Side-chain changes in a minibinder for riboflavin synthase

The surface of bacterial riboflavin synthase covered by this minibinder centered on a helix near the target's C-terminus, with a short strand and several loops alongside it. The binder, a chain of 75 residues, set three helices against that patch. All structures and effects on binding described here were computed, not measured.

Target sequence: MFSGIVETTGEISRLVTSGGCKDFTISPSLPFNDIVIGESIAVNGVCLTVTGFTSSGFNVTAVPETLRLTNLDQLISGSAVNLERSLKLNSRLGGHVVQGHVDGTGQIMELAHDDSDALMVKISLPDILAKYIVNKGYITLDGMSITVIQAANTWFTVTLIPHTREVTIAHQYTVGSKINIEVDILGKYVEKMLGAYKHAISH

Starting binder sequence: HDFSELRETLRAALRQLLDGWEYSEEGLEELAEEVLQRVIAAAERHGAGTAEAEAEVLHMIKELVRRFVERLLNQ

Modelled complex:
């Protein structure tokens, strides 16, 4: 379980492909203390299990389905990633409840700065996800909990403030960038809940 | 009214959202009942099939779940 607040970035220091899986060695920009084998770390919003660690980083494995559904298959040595450790005792939930289960990817269609140096980002949206994305709702993009500005059937927009760009991989975003999308899980159930209410009051 | 189907839908959604967390069944049922009351209120205020009801339900449930998760983190 995550909050969608990126703690730090990291770099892929080593990548090994074996049996359709990819094993990543990741060096966080700010050190992670007290890493435990078996803990979950979100890498670009993908929940991965730590299989090993050193003083300089940690190891995770992405299975073939994860590689197909996310932007992790594009990572090479030197690639930057967003990192968030799983929520622990006494943590604050700064964003929203994020599972680290990416639902699909979108591509950046447009980037535009506004007067406050905030960055408007227009992102393509798989048709199957469109019903879960609502104006002013939450969405998770590469592990970042962001508010949706405008939602349409095949795209949506968000705004990234300068701080977010400075402390995440969002500073690298360009037109065509492939972005991991996790929809808000409650959005998947809201229509069903209201439908069940409507049924109940009819009977 | 019989809200048993709505309760089942709410419990299923909350169990999926809280997957991997340790919580009591009593705590889940209390959260589900609080959410139920908010869904009913939003639907009565706006109509069940409206964007206003959907937005209100989503916003309120997010805050209720946020508080519930923060209690789990502080136990």
């Amino acid at each position: 379980m995550f909050s969608g607040i990126v703690e730090t970035t990291g770099e892929i220091s080593r990548l090994v492909t074996s049996g359709g899986c990819k094993d990543f060695t990741i060096s966080p920009s700010l050190p992670f203390n007290d890493i435990v084998i078996g803990e979950s770390i979100a890498v670009n919003g993908v929940c991965l299990t730590v299989t090993g660690f050193t003083s300089s980083g940690f190891n995770v494995t992405a299975v073939p389905e994860t590689l197909r559904l996310t932007n992790l298959d594009q990572l090479i040595s030197g690639s930057a990633v967003n990192l968030e450790r799983s929520l622990k005792l006494n943590s604050r939930l700064g964003g929203h409840v994020v599972q680290g289960h990416v639902d699909g990817t979108g591509q950046i269609m447009e980037l535009a700065h506004d007067d406050s140096d905030a960055l408007m980002v227009k992102i393509s949206l798989p048709d199957i996800l469109a019903k879960y994305i609502v104006n002013k709702g939450y969405i998770t993009l590469d592990g970042m909990s962001i508010t949706v500005i405008q939602a349409a059937n095949t795209w949506f927009t968000v705004t990234l403030i300068p701080h977010t760009r400075e402390v995440t991989i969002a500073h690298q975003y360009t037109v065509g960038s492939k972005i991991n999308i996790e929809v808000d899980i409650l959005g998947k159930y809201v229509e069903k809940m209201l439908g069940a209410y409507k049924h109940a009051i009819s009977h | 009214h019989d809200f048993s189907e709505l309760r089942e839908t709410l419990r299923a959604a909350l169990r999926q959202l809280l997957d991997g967390w340790e919580y009591s069944e009593e705590g889940l049922e209390e959260l589900a009942e609080e959410v139920l009351q908010r869904v009913i209120a939003a639907a009565e205020r706006h109509g069940a099939g409206t964007a206003e009801a959907e937005a209100e339900v989503l916003h309120m449930i997010k805050e209720l779940v946020r508080r519930f998760v923060e209690r789990l983190l502080n136990q």

Each mutant carried one mutation and was compared with the template, meaning the best design up to that point.

The L58Y mutant was predicted to gain affinity for the target. In the binder's third helix, leucine had rested against the target's L186 and V190. Tyrosine kept those contacts, reached G137 and D184, and made hydrogen bonds to D184 and the backbone of Y138. A ring tipped with a hydroxyl probably suited this site, where polar groups lay just beyond a nonpolar surface. This mutant became the template.

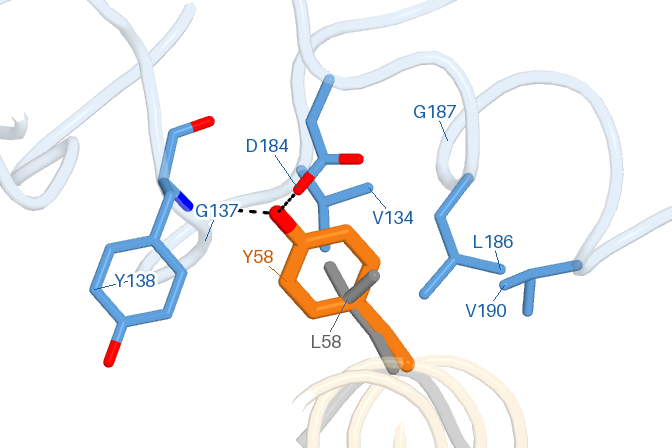
L58Y beside target Y138, D184, L186 and V190, with the old side chain gray, the new one orange and target residues blue. Only one of the repeated predictions is pictured each time, with dashes for its possible hydrogen bonds; only those that persist from model to model count as bonds in the text.

The L6E mutant was expected to bind far less tightly than the template. Leucine in the first helix had nestled against the target's M193, A196 and Y197. With glutamate, the binder could not be placed reliably, so there were no new contacts to inspect. The cost of burying a charge on a nonpolar patch was a likely cause.

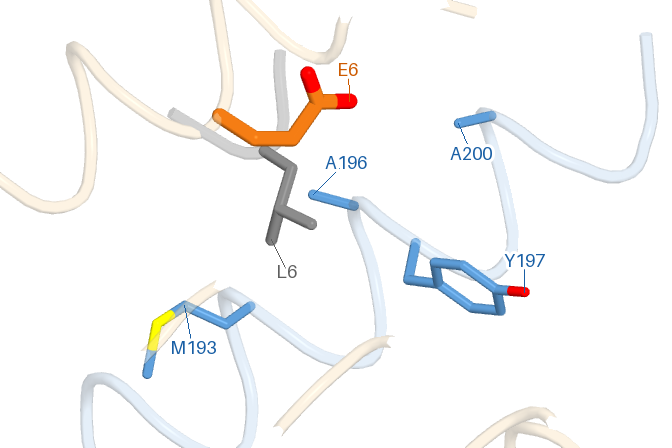
L6E with target M193, A196 and Y197.

T9I was neutral for predicted binding and was not kept. Threonine and isoleucine at this first-helix position both lay against the target's K192 and M193, suggesting that the threonine hydroxyl was dispensable.

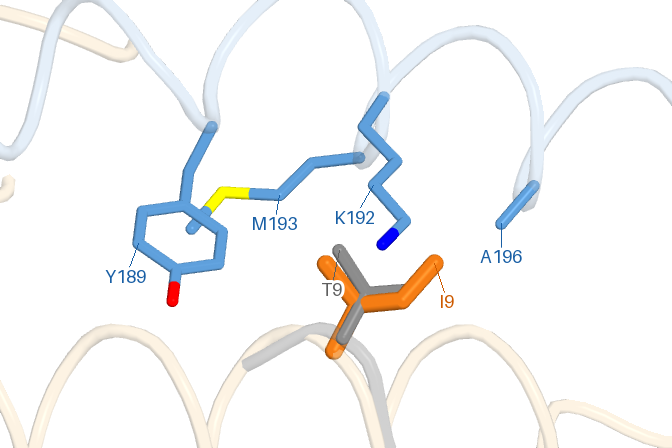
T9I with target K192 and M193.

Introducing L6W sharply lowered the computed affinity. Tryptophan still met the target's M193 and A196 and added a hydrogen bond to the M193 backbone, but it lost leucine's contact with Y197. Nearby, binder F3 lost target I201, and binder E5 lost target A196 and H199. The large ring apparently disturbed the fit of the binder's N-terminal end, and new contacts elsewhere did not compensate.

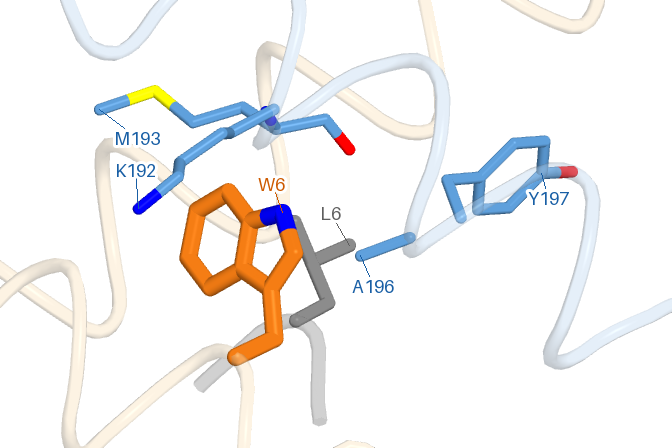
L6W with target M193, A196 and Y197.

The K62R mutant was predicted to keep about the template's affinity. Arginine in the third helix preserved lysine's salt bridge to target D184 and its contacts with H96, Y138 and L186. One long, positive side chain seemed to stand in for the other, and lysine stayed.

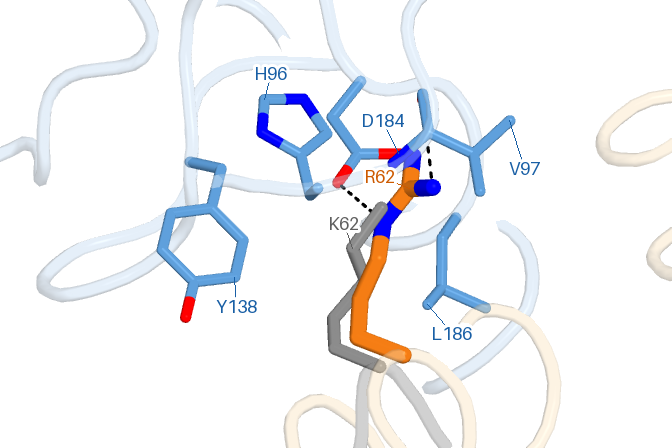
K62R with target H96, Y138, D184 and L186.

The T9D mutant was expected to bind less tightly than the template. Where threonine had leaned on the target's K192 and M193, aspartate only grazed K192, and binder E5 lost its contacts with target A196 and H199. A negative charge near lysine might look attractive, but this position appeared to need some nonpolar surface, which threonine and isoleucine both supplied.

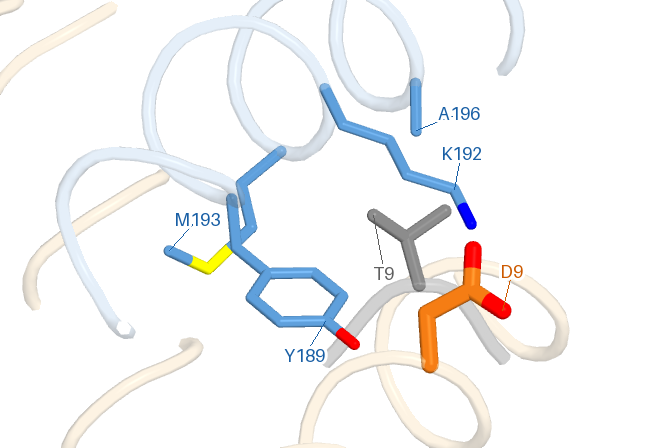
T9D with target K192, M193 and A196.

A48S was neutral for modelled binding and was set aside. In the loop between the second and third helices, alanine had touched the target's L194, Y197 and K198. Serine retained only Y197, so the other contacts may have contributed little.

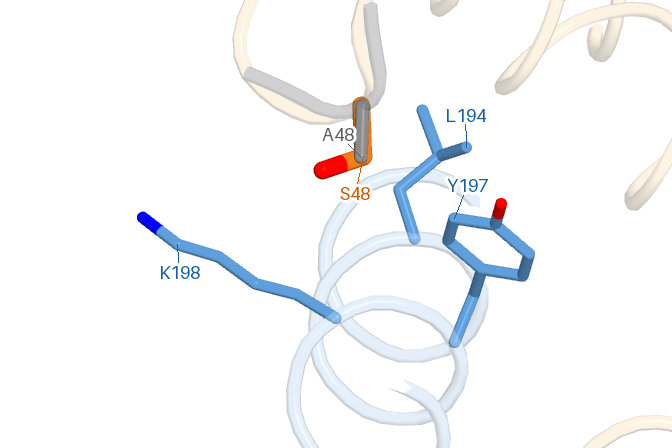
A48S with target L194, Y197 and K198.

Introducing D19A left the predicted affinity about the same. In the loop after the first helix, aspartate and alanine alike only brushed the target's M1 and Q99. Removing the charge offered no evident benefit, and the template was unchanged.

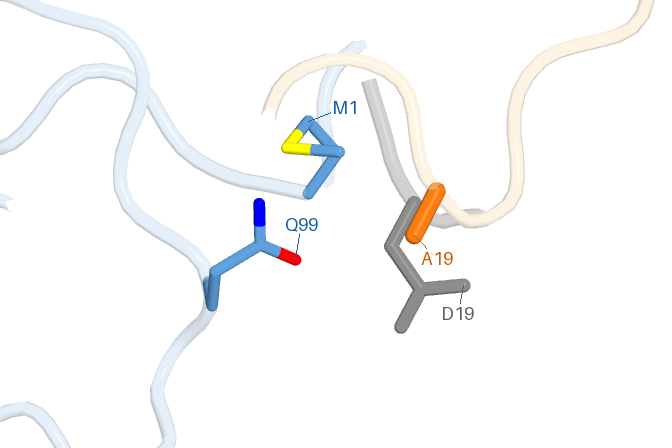
D19A with target M1 and Q99.

The E54R mutant was predicted to gain a great deal of affinity. Glutamate in the third helix had lain against the target's V190 and L194. Arginine kept both contacts and added a salt bridge to target E191, plausibly replacing repulsion between like charges with attraction. Contacts also shifted farther away: the backbone of binder A13 gained a hydrogen bond to target Y189, while that of binder Q16 lost one to target Q99. E54R joined L58Y in the template.

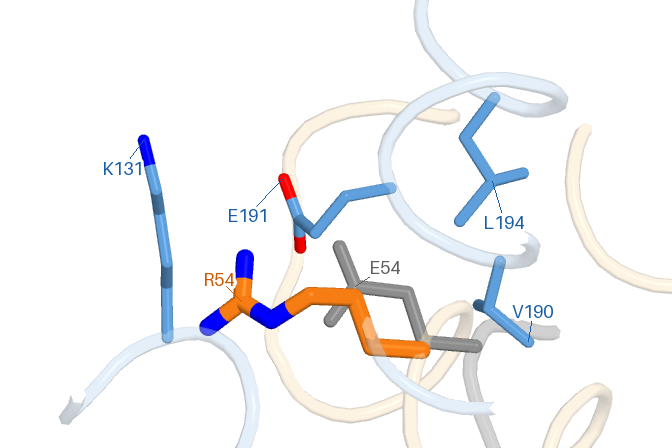
E54R with target K131, V190, E191 and L194.

The Y58M mutant was expected to bind much less tightly than this template. Tyrosine had fitted among the target's V134, G137, D184, L186 and G187, whereas methionine touched only G187 and V190. The hydrogen bonds to D184 and the Y138 backbone disappeared. Like leucine before it, methionine lacked the ring and hydroxyl, which supported the idea that nonpolar bulk alone was not enough here.

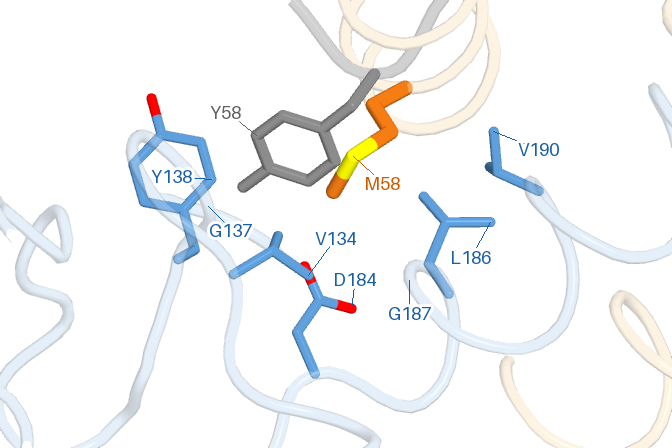
Y58M with target G137, Y138, D184, G187 and V190.

D19M was favorable for predicted binding. Aspartate had made no lasting contact, but methionine settled against the target's M1 and L93, and its backbone formed a hydrogen bond with that of L93. Since alanine had made no difference on the earlier template, the benefit probably came from the longer nonpolar side chain more than from losing the charge. Other contacts shifted too, with binder H1 gaining a hydrogen bond to the target's A200 backbone and binder L17 losing target V97. D19M was carried forward with E54R and L58Y.

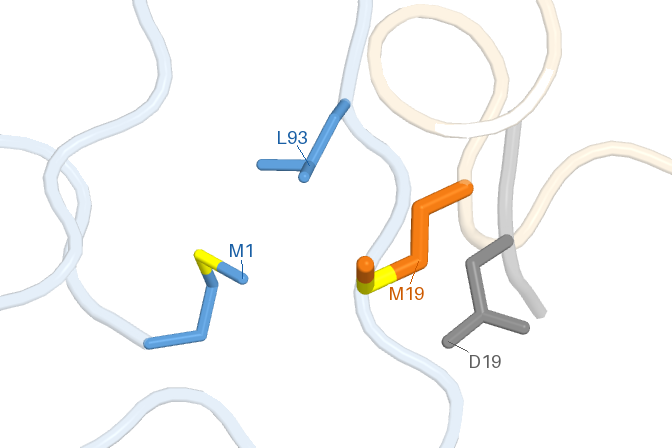
D19M with target M1 and L93, the old binder overlaid on the new pose.

Introducing V39Q greatly lowered the computed affinity. Valine in the second helix had only skimmed the target's M193 and L194. Glutamine pressed against both and made a hydrogen bond to the M193 backbone, while binder H1, E5 and A12 lost contacts with the target. The local gains did not explain the result, though a longer, polar side chain may have been hard to accommodate in this nonpolar space.

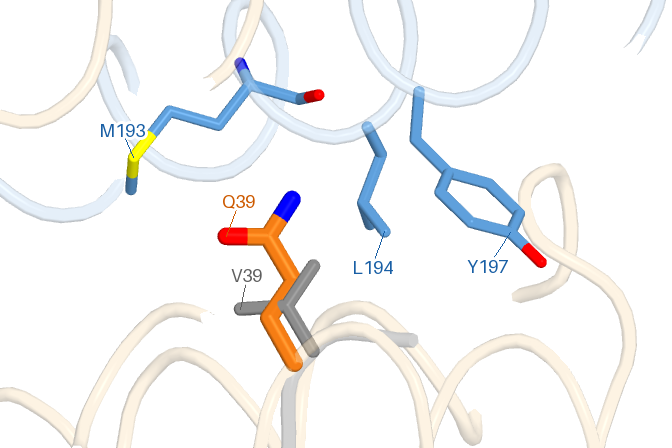
V39Q with target M193, L194 and Y197.

The H59N mutant was predicted to lose much of the template's affinity. Histidine in the third helix had rested on the target's K136 and made a hydrogen bond to the N135 backbone. Asparagine scarcely reached either, and binder M19, W21 and K62 also lost contacts. Although asparagine can form hydrogen bonds, it was probably too small to replace the ring.

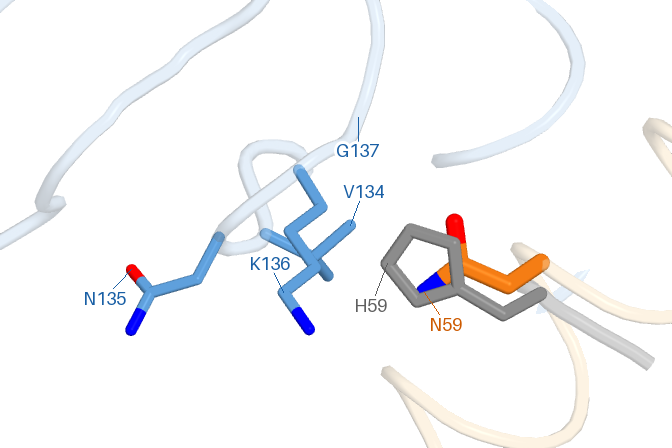
H59N with target N135 and K136.

Made on the updated template, the K62R mutant was again expected to bind about as tightly. Arginine kept lysine's contacts with target Y138 and L186 and added hydrogen bonds to Y138 and the K136 backbone. These may merely have replaced bonds to water, and the mutation was not kept.

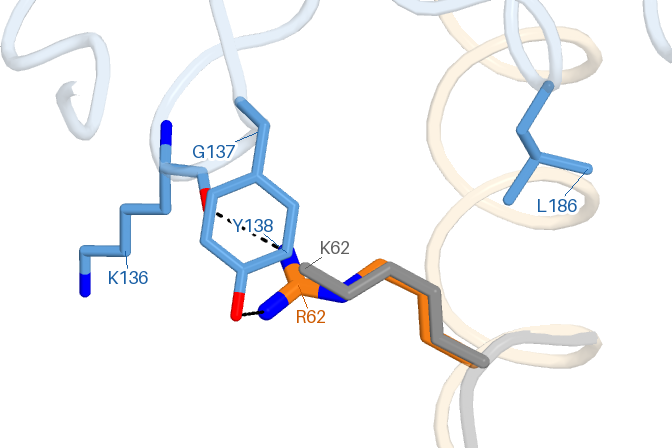
K62R with target K136, Y138 and L186.

K62I was also neutral for predicted binding, so lysine remained. Isoleucine touched the same target residues, Y138 and L186, suggesting that a positive charge was not essential at this position.

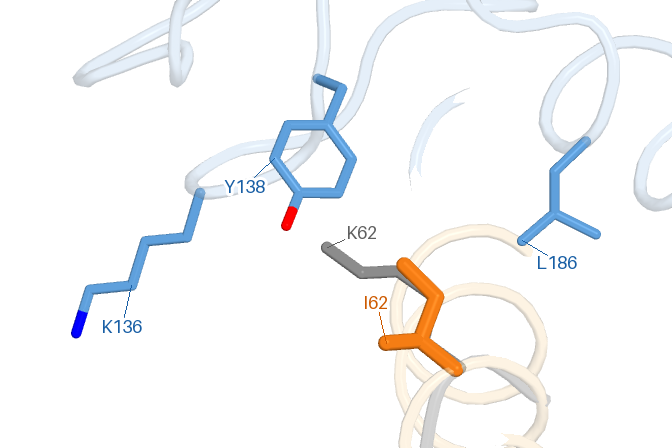
K62I with target K136, Y138 and L186.

Introducing E5I kept the modelled affinity roughly level, and the template stood. Near the start of the first helix, glutamate and isoleucine each touched only target A196. The more hydrophobic side chain apparently found nothing further to cover.

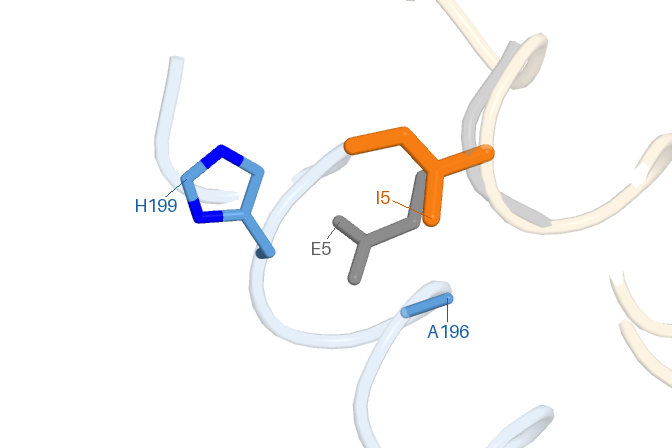
E5I with target A196 and H199.

The L17Q mutant was predicted to roughly match the template's affinity. Toward the end of the first helix, leucine had made only glancing contact with target L186 and the loop around G95. Glutamine lay against L186 and made a hydrogen bond to the G95 backbone, while binder Y58 lost target G187. These changes may have offset each other, and leucine was retained.

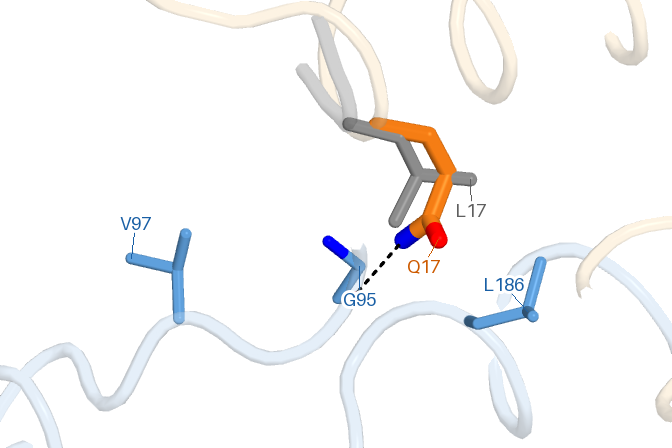
L17Q with target G95, V97 and L186.

On this template, the T9I mutant was once more expected to bind about equally tightly and was not adopted. Isoleucine reproduced threonine's contacts with target K192 and M193, just as it had before.

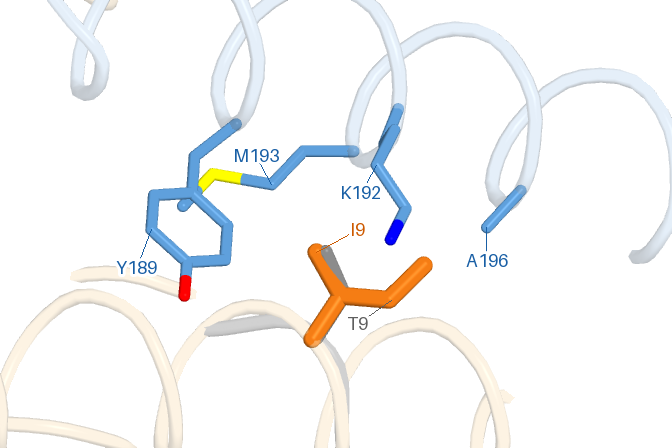
T9I with target Y189, K192, M193 and A196.

The best design of the series was D19M+E54R+L58Y. It was predicted to bind far better than the starting binder, with a confidently modelled interface.

Final binder sequence: HDFSELRETLRAALRQLLMGWEYSEEGLEELAEEVLQRVIAAAERHGAGTAEARAEVYHMIKELVRRFVERLLNQ

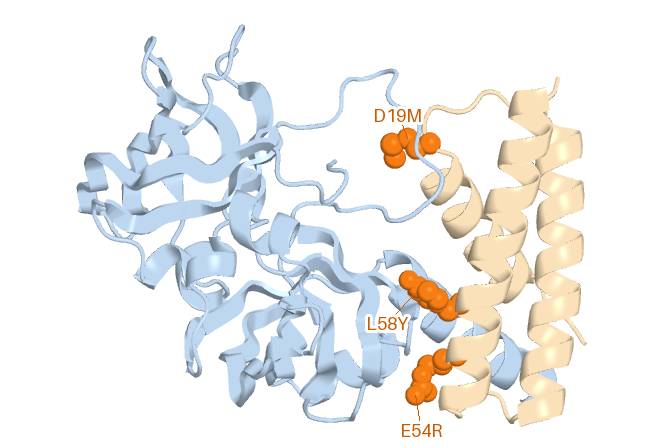
The whole final complex, with the target pale blue, the binder pale orange and the side chains of D19M+E54R+L58Y as orange spheres.

Overall, the predictions favored a binder that covered the target's C-terminal helix with nonpolar side chains, including F3, L6, L10, I40, V57 and I61, and placed specific polar groups beside them. Binder position 58 did best with tyrosine, bonded to target D184 and the Y138 backbone, and position 59 with histidine against target N135 and K136. Position 54 favored arginine over glutamate, although in the final model it bonded to the target's K131 backbone, so the E191 salt bridge may not have been its only benefit. Position 19 favored methionine, long enough to reach target M1 and L93.

The substitutions tried at binder positions 5, 17, 48 and 62 made little difference, and position 9 accepted threonine or isoleucine. The predictions argued against acidic residues at 6 or 9, tryptophan at 6, glutamine at 39, and giving up the rings at 58 or 59. Around target M193, they favored keeping the nonpolar fit over adding a hydrogen bond with a larger side chain.